Mutating a minibinder against a DUF2007 protein

Our target is a DUF2007 domain-containing protein from Bacteroidota.

Target sequence: MSLPNLVIIYSGTELTANLLKVELEKSGIASYIRNDFNSGLMAGFSGGTPSVVDLCVEEKDVAQAEPIVNEFIEINKD

Starting binder sequence: PSENELIARAYARASEILEKRLAKEGKPDDKEIRRVIDEVFRENGFEEYAPLILRFLVKKMRFLLRKLQ

Here is the predicted structure of the unmutated complex.
Amino acid sequence: MSLPNLVIIYSGTELTANLLKVELEKSGIASYIRNDFNSGLMAGFSGGTPSVVDLCVEEKDVAQAEPIVNEFIEINKD
Amino acid sequence: PSENELIARAYARASEILEKRLAKEGKPDDKEIRRVIDEVFRENGFEEYAPLILRFLVKKMRFLLRKLQ
């Protein structure tokens, strides 16, 4: 068996990613936030700041997570 | 745990309270939503985030009510 693959299902601010993470947790889905702050700091020293994180789930959970993520995005559209 | 993680937990608690009320009594009005958020966030020390979270939960309650139709 290969190691579980992580799939990015949402990208946004750290706050909104954490809000979505608790929504997934309510459905029993483990998720993981990847903060690319160091990449943004290295690349954006001259003017950029990192403001985007990735929320990931295991590949096996993508099908269950997708409607939850889509609903979250729909609710929070401006 | 990070500050954002703690804020997310408070959001989940407030959302759970409001969802249970929606299932039992119909959609809470915006004043009741604000009151729940203020109480939960005051207990957890993140009152400054309450206006932002109010915006999210008002939208969520409206969305959930639509799904019940």
């Amino acid at each position: 068996m290969s190691l579980p693959n992580l799939v990015i299902i949402y990208s946004g601010t750290e706050l909104t990613a954490n809000l979505l993470k608790v929504e997934l947790e309510k459905s029993g889905i483990a998720s993981y936030i990847r903060n690319d702050f160091n990449s943004g700091l290295m690349a954006g020293f001259s003017g950029g700041t990192p403001s985007v994180v990735d929320l990931c789930v295991e590949e096996k959970d993508v099908a269950q997570a997708e409607p939850i993520v889509n609903e979250f995005i729909e609710i929070n559209k401006d | 745990p990070s500050e954002n993680e703690l804020i997310a937990r408070a959001y989940a608690r407030a959302s759970e309270i409001l969802e249970k009320r929606l299932a039992k009594e119909g959609k809470p009005d915006d004043k009741e939503i604000r009151r729940v958020i203020d109480e939960v966030f005051r207990e957890n020390g993140f009152e400054e985030y309450a206006p932002l979270i109010l915006r999210f939960l008002v939208k969520k309650m409206r969305f959930l009510l639509r799904k019940l139709q």

Every structure and outcome here is a model's prediction of the interface, and none is a laboratory measurement.

We begin with K60Y, in the binder's third helix, and computed binding goes down. The original lysine forms a salt bridge with the target's Glu23 and rests against its Ile75, though it lies near the target's positively charged Lys26. Tyrosine still reaches Glu23 and Ile75, but offers a neutral hydrogen bond in place of the charge pair. Elsewhere, binder Ser15 gains a hydrogen bond to target Lys26, while binder Ala8 loses touch with target Leu19. The lost charge or the bulkier ring may be responsible. We keep lysine.

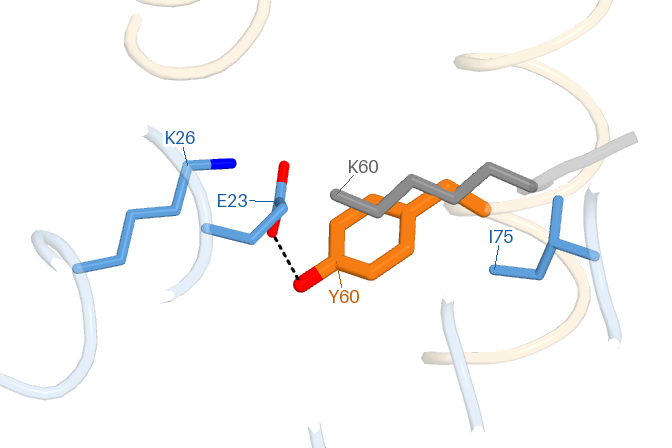
K60Y is shown beside the target's Glu23, Lys26 and Ile75, with the old side chain gray, the new one orange and target residues blue. Throughout, dashed lines are the polar contacts of just the one model drawn; only those that persist from model to model count as bonds in the text.

Next is R9P+E19Q, both in the first helix. Computed binding goes down sharply, and the model cannot place the binder with confidence. In the starting design, binder Arg9 has no steady partner, while binder Glu19 forms a salt bridge with target Lys26. Proline tends to break helices, and glutamine lacks the charge for that bridge. Either could matter, and this pair cannot separate them.

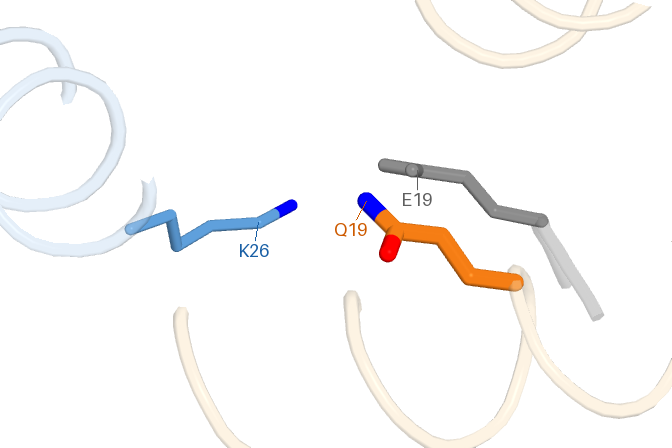
A close-up shows E19Q with the target's Lys26.

With R42A, in the second helix, computed binding stays about level. Neither the long, charged arginine nor the small alanine makes lasting contact with the target, which probably explains the indifference. We stay with the starting design.

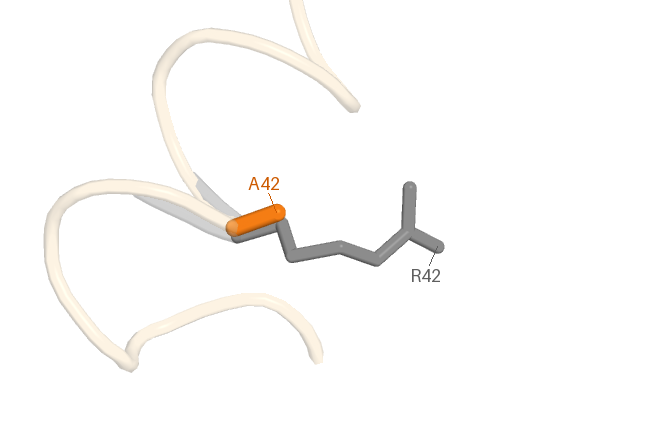
R42A is shown with no target residue close enough to draw.

K59R, in the third helix, also leaves computed binding essentially unchanged. Lysine lies against the target's Ile75, and arginine does the same. Both carry a positive charge on a long carbon stem, so they seem interchangeable here. Lysine stays.

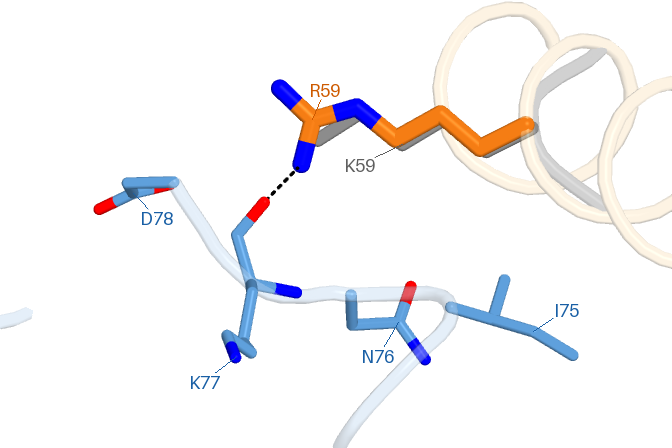
K59R appears alongside the target's Ile75, Asn76, Lys77 and Asp78.

Now take the same substitution one position along, K60R. Computed binding goes down. Arginine preserves the salt bridge to target Glu23 and remains near target Lys26, but gives up the contact with target Ile75. As with tyrosine, binder Ala8 comes away from target Leu19. So positive charge alone is not enough. Both replacements have broader ends than lysine, which suggests that a slender side chain fits this spot best.

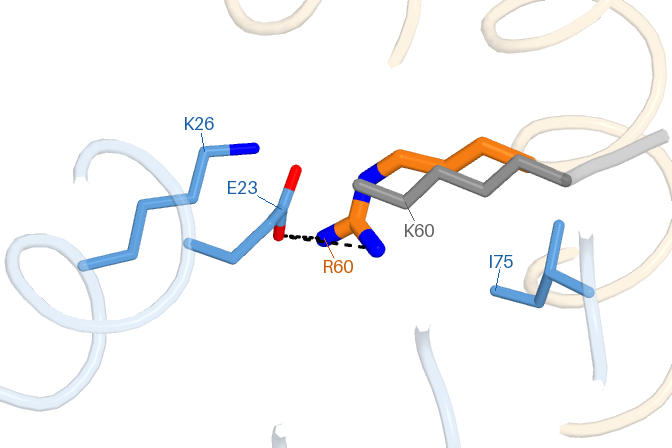
The view shows K60R with the target's Glu23, Lys26 and Ile75.

For I7L, in the first helix, computed binding goes down as well. Isoleucine and leucine both touch the target's Leu15, and they differ only in where the side chain branches. Once more, the contact between binder Ala8 and target Leu19 disappears. The new shape may nudge the helix, although the contacts at position 7 do not explain the result.

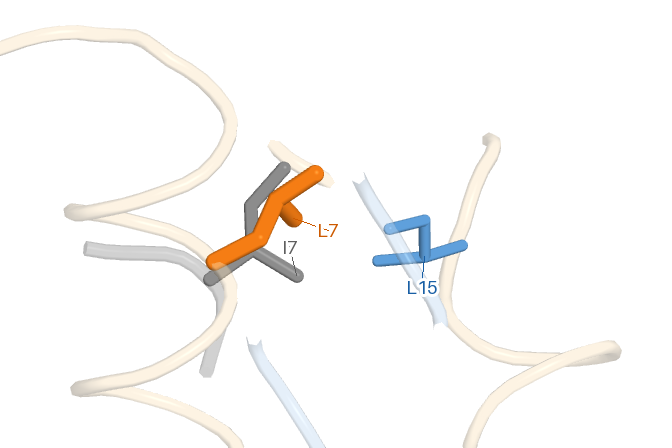
I7L is drawn next to the target's Leu15.

A8F+E19Q, again in the first helix, sends computed binding far down, leaving no reliable placement of the binder. Binder Ala8 normally nestles against the target's Asn18 and Leu19, where a phenylalanine ring may well have no room. But glutamine also removes the charge that pairs with target Lys26. Both variants containing E19Q fare badly, and each includes another potentially disruptive mutation, so we cannot assign the blame.

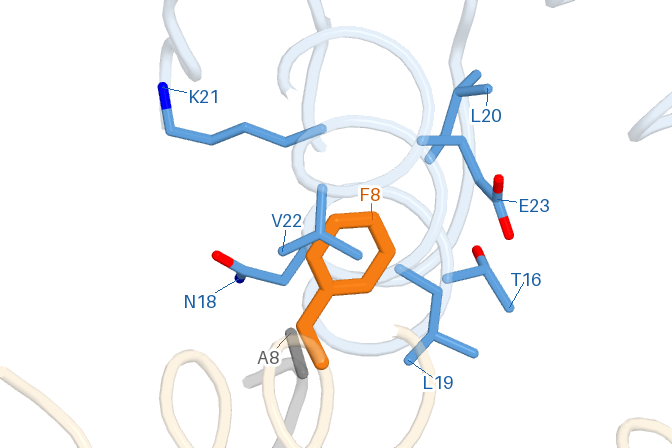
A8F is laid onto the earlier design's pose, with the target's Thr16, Asn18, Leu19, Leu20, Lys21, Val22 and Glu23.

Y11F removes a single hydroxyl group from the first helix, and computed binding goes down. Tyrosine lies across the target's Leu19, Val22 and Glu23, and hydrogen bonds to that glutamate. Phenylalanine retains only the Leu19 contact. The hydroxyl probably does double duty, satisfying a polar partner while holding the ring against the hydrophobic surface. The starting design remains the best design so far.

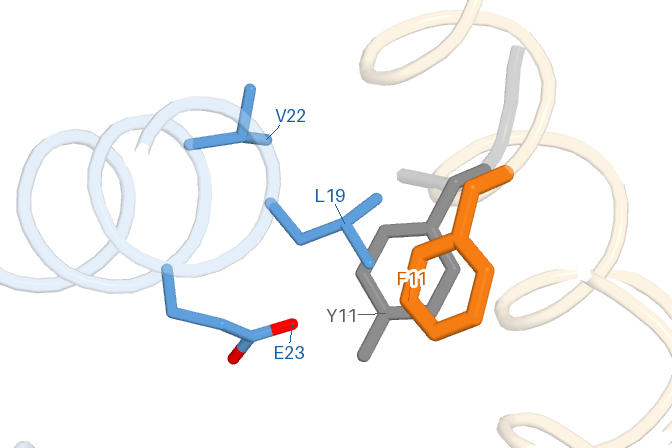
Y11F is shown against the target's Leu19, Val22 and Glu23.

With N4M, near the start of the first helix, computed binding goes up. Asparagine touches the target's Glu14 and Leu15 and forms a hydrogen bond with Glu14. Methionine gives up that bond but stays against both residues, and binder Phe56 now reaches target Leu15 too. A flexible, nonpolar side chain plausibly covers the leucine better, and a hydrogen bond at the edge of an interface may be worth little when water can replace it. N4M becomes the best design so far.

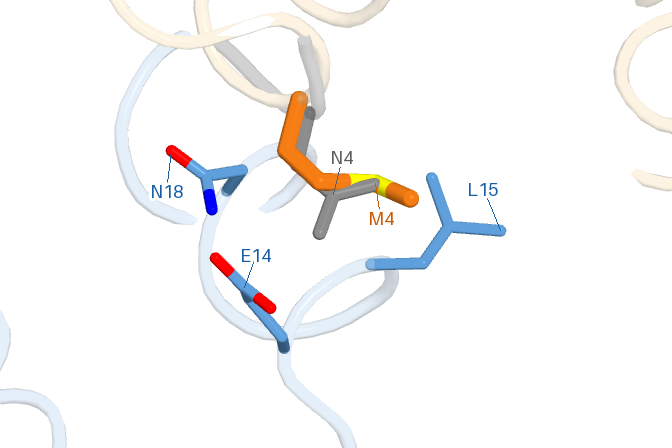
A close-up places N4M beside the target's Glu14, Leu15 and Asn18.

On that background we add F63Y, in the third helix. Computed binding goes up again. Phenylalanine rests against the target's Glu71, Glu74 and Ile75, and tyrosine keeps those contacts while adding a hydrogen bond to Glu71. Nearby, binder Ile53 picks up contact with target Leu19, and binder Phe56 lets go of target Leu15. Much as at position 11, a ring with a hydroxyl seems to suit a surface where glutamate borders a hydrophobic side chain. We carry N4M+F63Y forward.

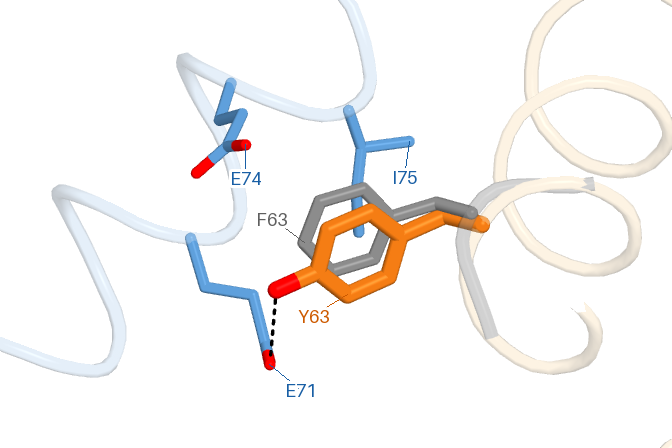
F63Y appears with the target's Glu71, Glu74 and Ile75.

E32T, in the second helix, makes little difference to computed binding. Neither glutamate nor threonine engages the target steadily, so removing this negative charge costs no interaction across the interface. The mutation is not kept.

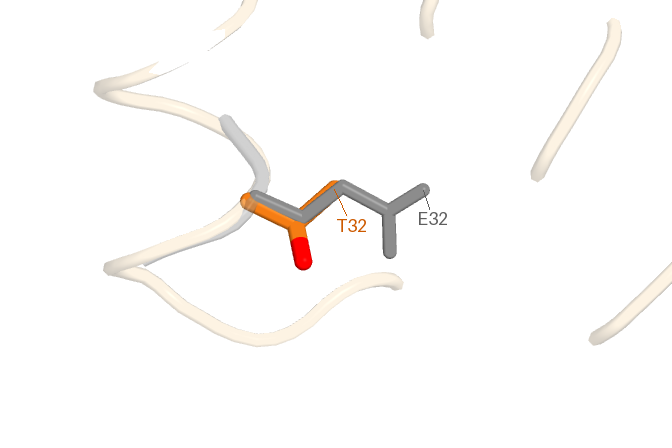
E32T is drawn alone, with no target residue nearby.

Computed binding also holds steady with D29S. This position lies in the loop between the binder's first two helices, where both aspartate and serine lack a lasting target partner. The best design so far keeps its aspartate.

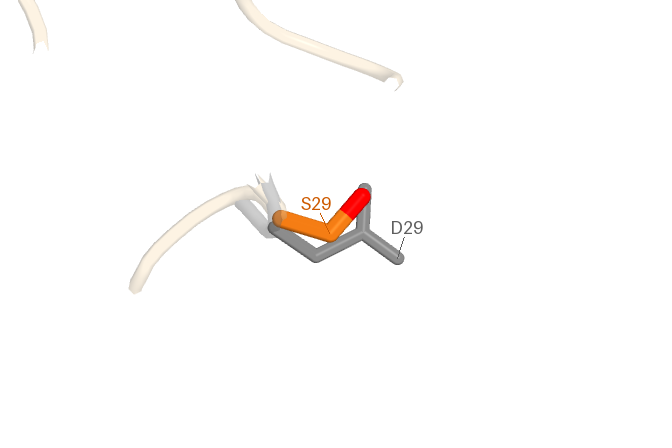
The view shows D29S, with no target residue in range.

Then comes I37V+L65E, in the second and third helices, and computed binding goes up. Neither position makes steady contact with the target before or after, so the contacts do not explain the gain. Valine trims a hydrophobic side chain, while glutamate replaces another with a charged one. These changes might affect how the binder's own helices settle, but we cannot credit either individually. Both join N4M+F63Y in the best design so far.

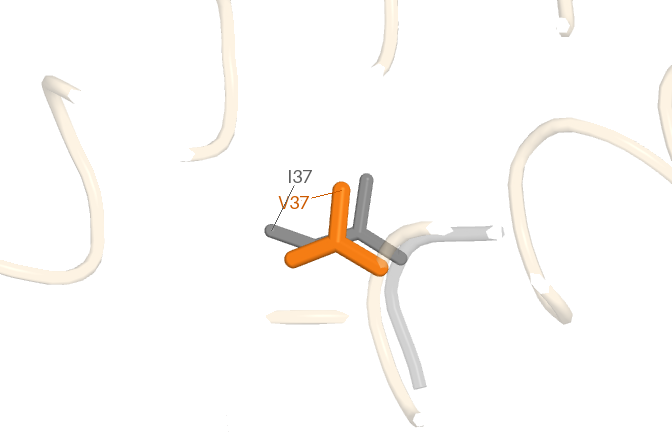
I37V is shown without any target residue near enough to include.

L52I, in the third helix, moves computed binding neither clearly up nor down. Both side chains meet the target's Leu15, so this hydrophobic contact appears to tolerate either shape. A salt bridge between binder Lys59 and target Asp78, present in the best design so far, disappears without an evident penalty. We keep leucine.

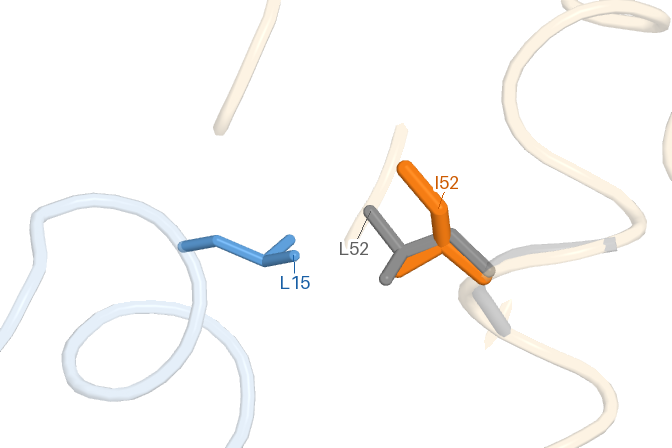
L52I appears beside the target's Leu15.

With S15D+V36T, in the first and second helices, computed binding goes down a long way. Binder Ser15 has no steady partner. Aspartate gains a salt bridge to target Lys26, but also puts negative charge beside target Glu23, and binder Glu19 now lies near that glutamate too. Binder Ala8 loses the target's Leu19 and Val22, and binder Tyr11 no longer rests against Glu23, although the third helix picks up contacts with target Phe72 and Glu74. Repulsion could be displacing the first helix. Position 36 stays clear of the target, yet a polar threonine there might unsettle the binder itself, so the cause remains uncertain.

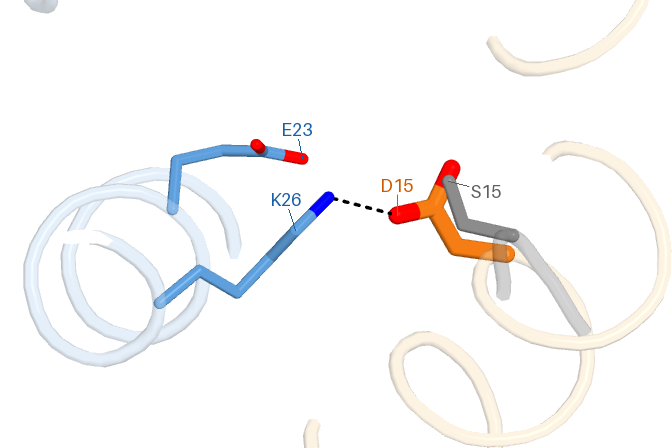
S15D is drawn with the target's Glu23 and Lys26.

F56T+K59F changes neighboring turns of the third helix, and computed binding goes down steeply. Binder Phe56 spans the target's Thr16, Leu19 and Asn76, whereas threonine offers only a hydrogen bond to Asn76. At position 59, phenylalanine trades lysine's salt bridge to target Asp78 for contact with target Ile75. Since that bridge vanishes at little cost in L52I, losing the large ring at 56 is the likelier explanation, though neither mutation is tested alone.

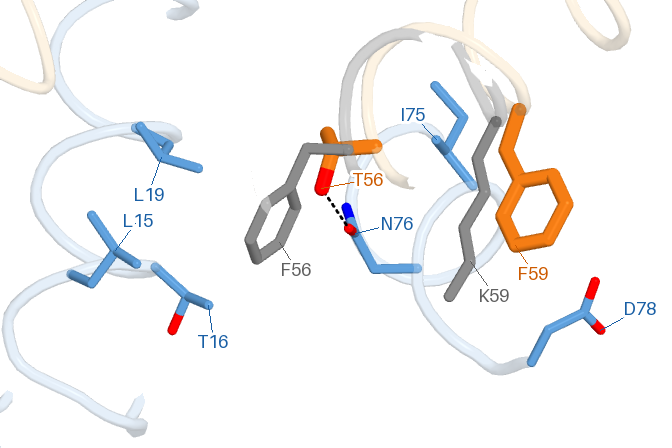
F56T+K59F is shown among the target's Leu15, Thr16, Leu19, Ile75, Asn76 and Asp78.

With R9A, in the first helix, computed binding goes down. Although Arg9 has no steady partner in the starting design, in the best design so far it leans on the target's Val22 and forms a salt bridge with its Glu25. Alanine does neither. Binder Ala8 also loses target Leu19 and Val22, and binder Phe56 shifts from target Thr16 toward Phe72 and Ile75. Arginine's reach and charge seem to help seat the first helix, so it stays.

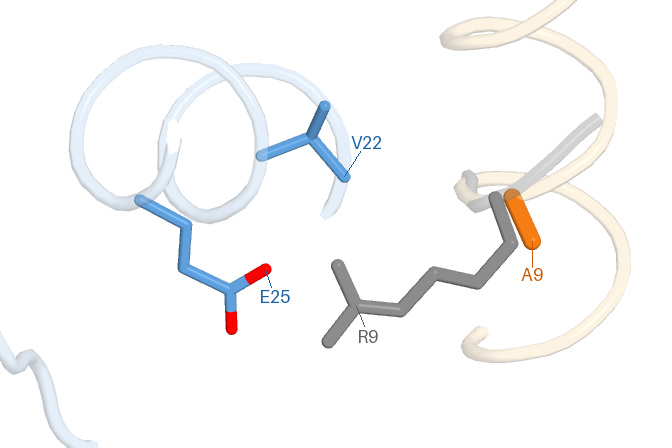
R9A appears with the target's Val22 and Glu25.

The best design overall is therefore N4M+I37V+F63Y+L65E. Its computed binding is far above that of the starting design, and the model is confident about its interface.

Final binder sequence: PSEMELIARAYARASEILEKRLAKEGKPDDKEIRRVVDEVFRENGFEEYAPLILRFLVKKMRYLERKLQ

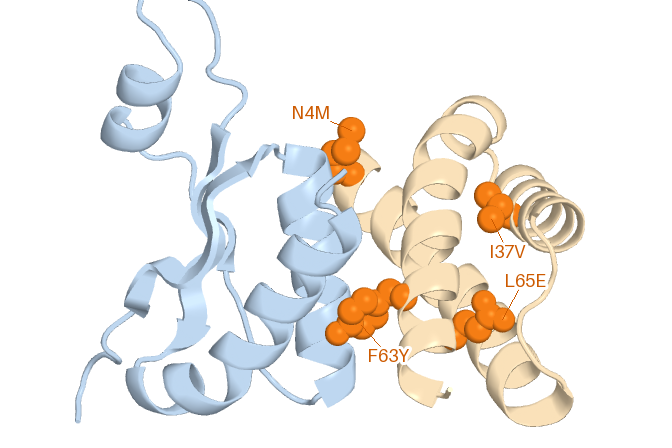
The whole final complex shows the target in pale blue and the binder in pale orange, with side chains that differ from the start as orange spheres.

So what does this target want? The predictions favor a binder whose first and third helices cover the target's Leu15, Leu19, Val22 and Ile75 with nonpolar surface. On the binder, that means flexible methionine at 4, small alanines at 8 and 12, leucine or isoleucine at 52, isoleucine at 53 and a large ring at 56. The evidence for 8 and 56 comes from paired mutations, and that for 12 and 53 from contacts alone. Isoleucine is preferred to leucine at 7.

Around that hydrophobic center, the predictions favor polar partners for the target's charges. Tyrosines at binder positions 11 and 63 hydrogen bond to target Glu23 and Glu71. The binder's Arg9, Lys60 and Lys67 pair with the target's Glu25, Glu23 and Glu71 respectively, and binder Glu19 pairs with target Lys26. Position 59 accepts lysine or arginine. Away from the interface, Val37 and Glu65 are favored as a pair, while positions 29, 32 and 42 tolerate the changes tried.

The predictions argue against removing the hydroxyl at 11, shortening Arg9 or replacing Lys60 with something broader. More tentatively, they warn against proline in the first helix, bulk at 8, a neutral residue at 19, a small one at 56, and added negative charge beside the target's Glu23.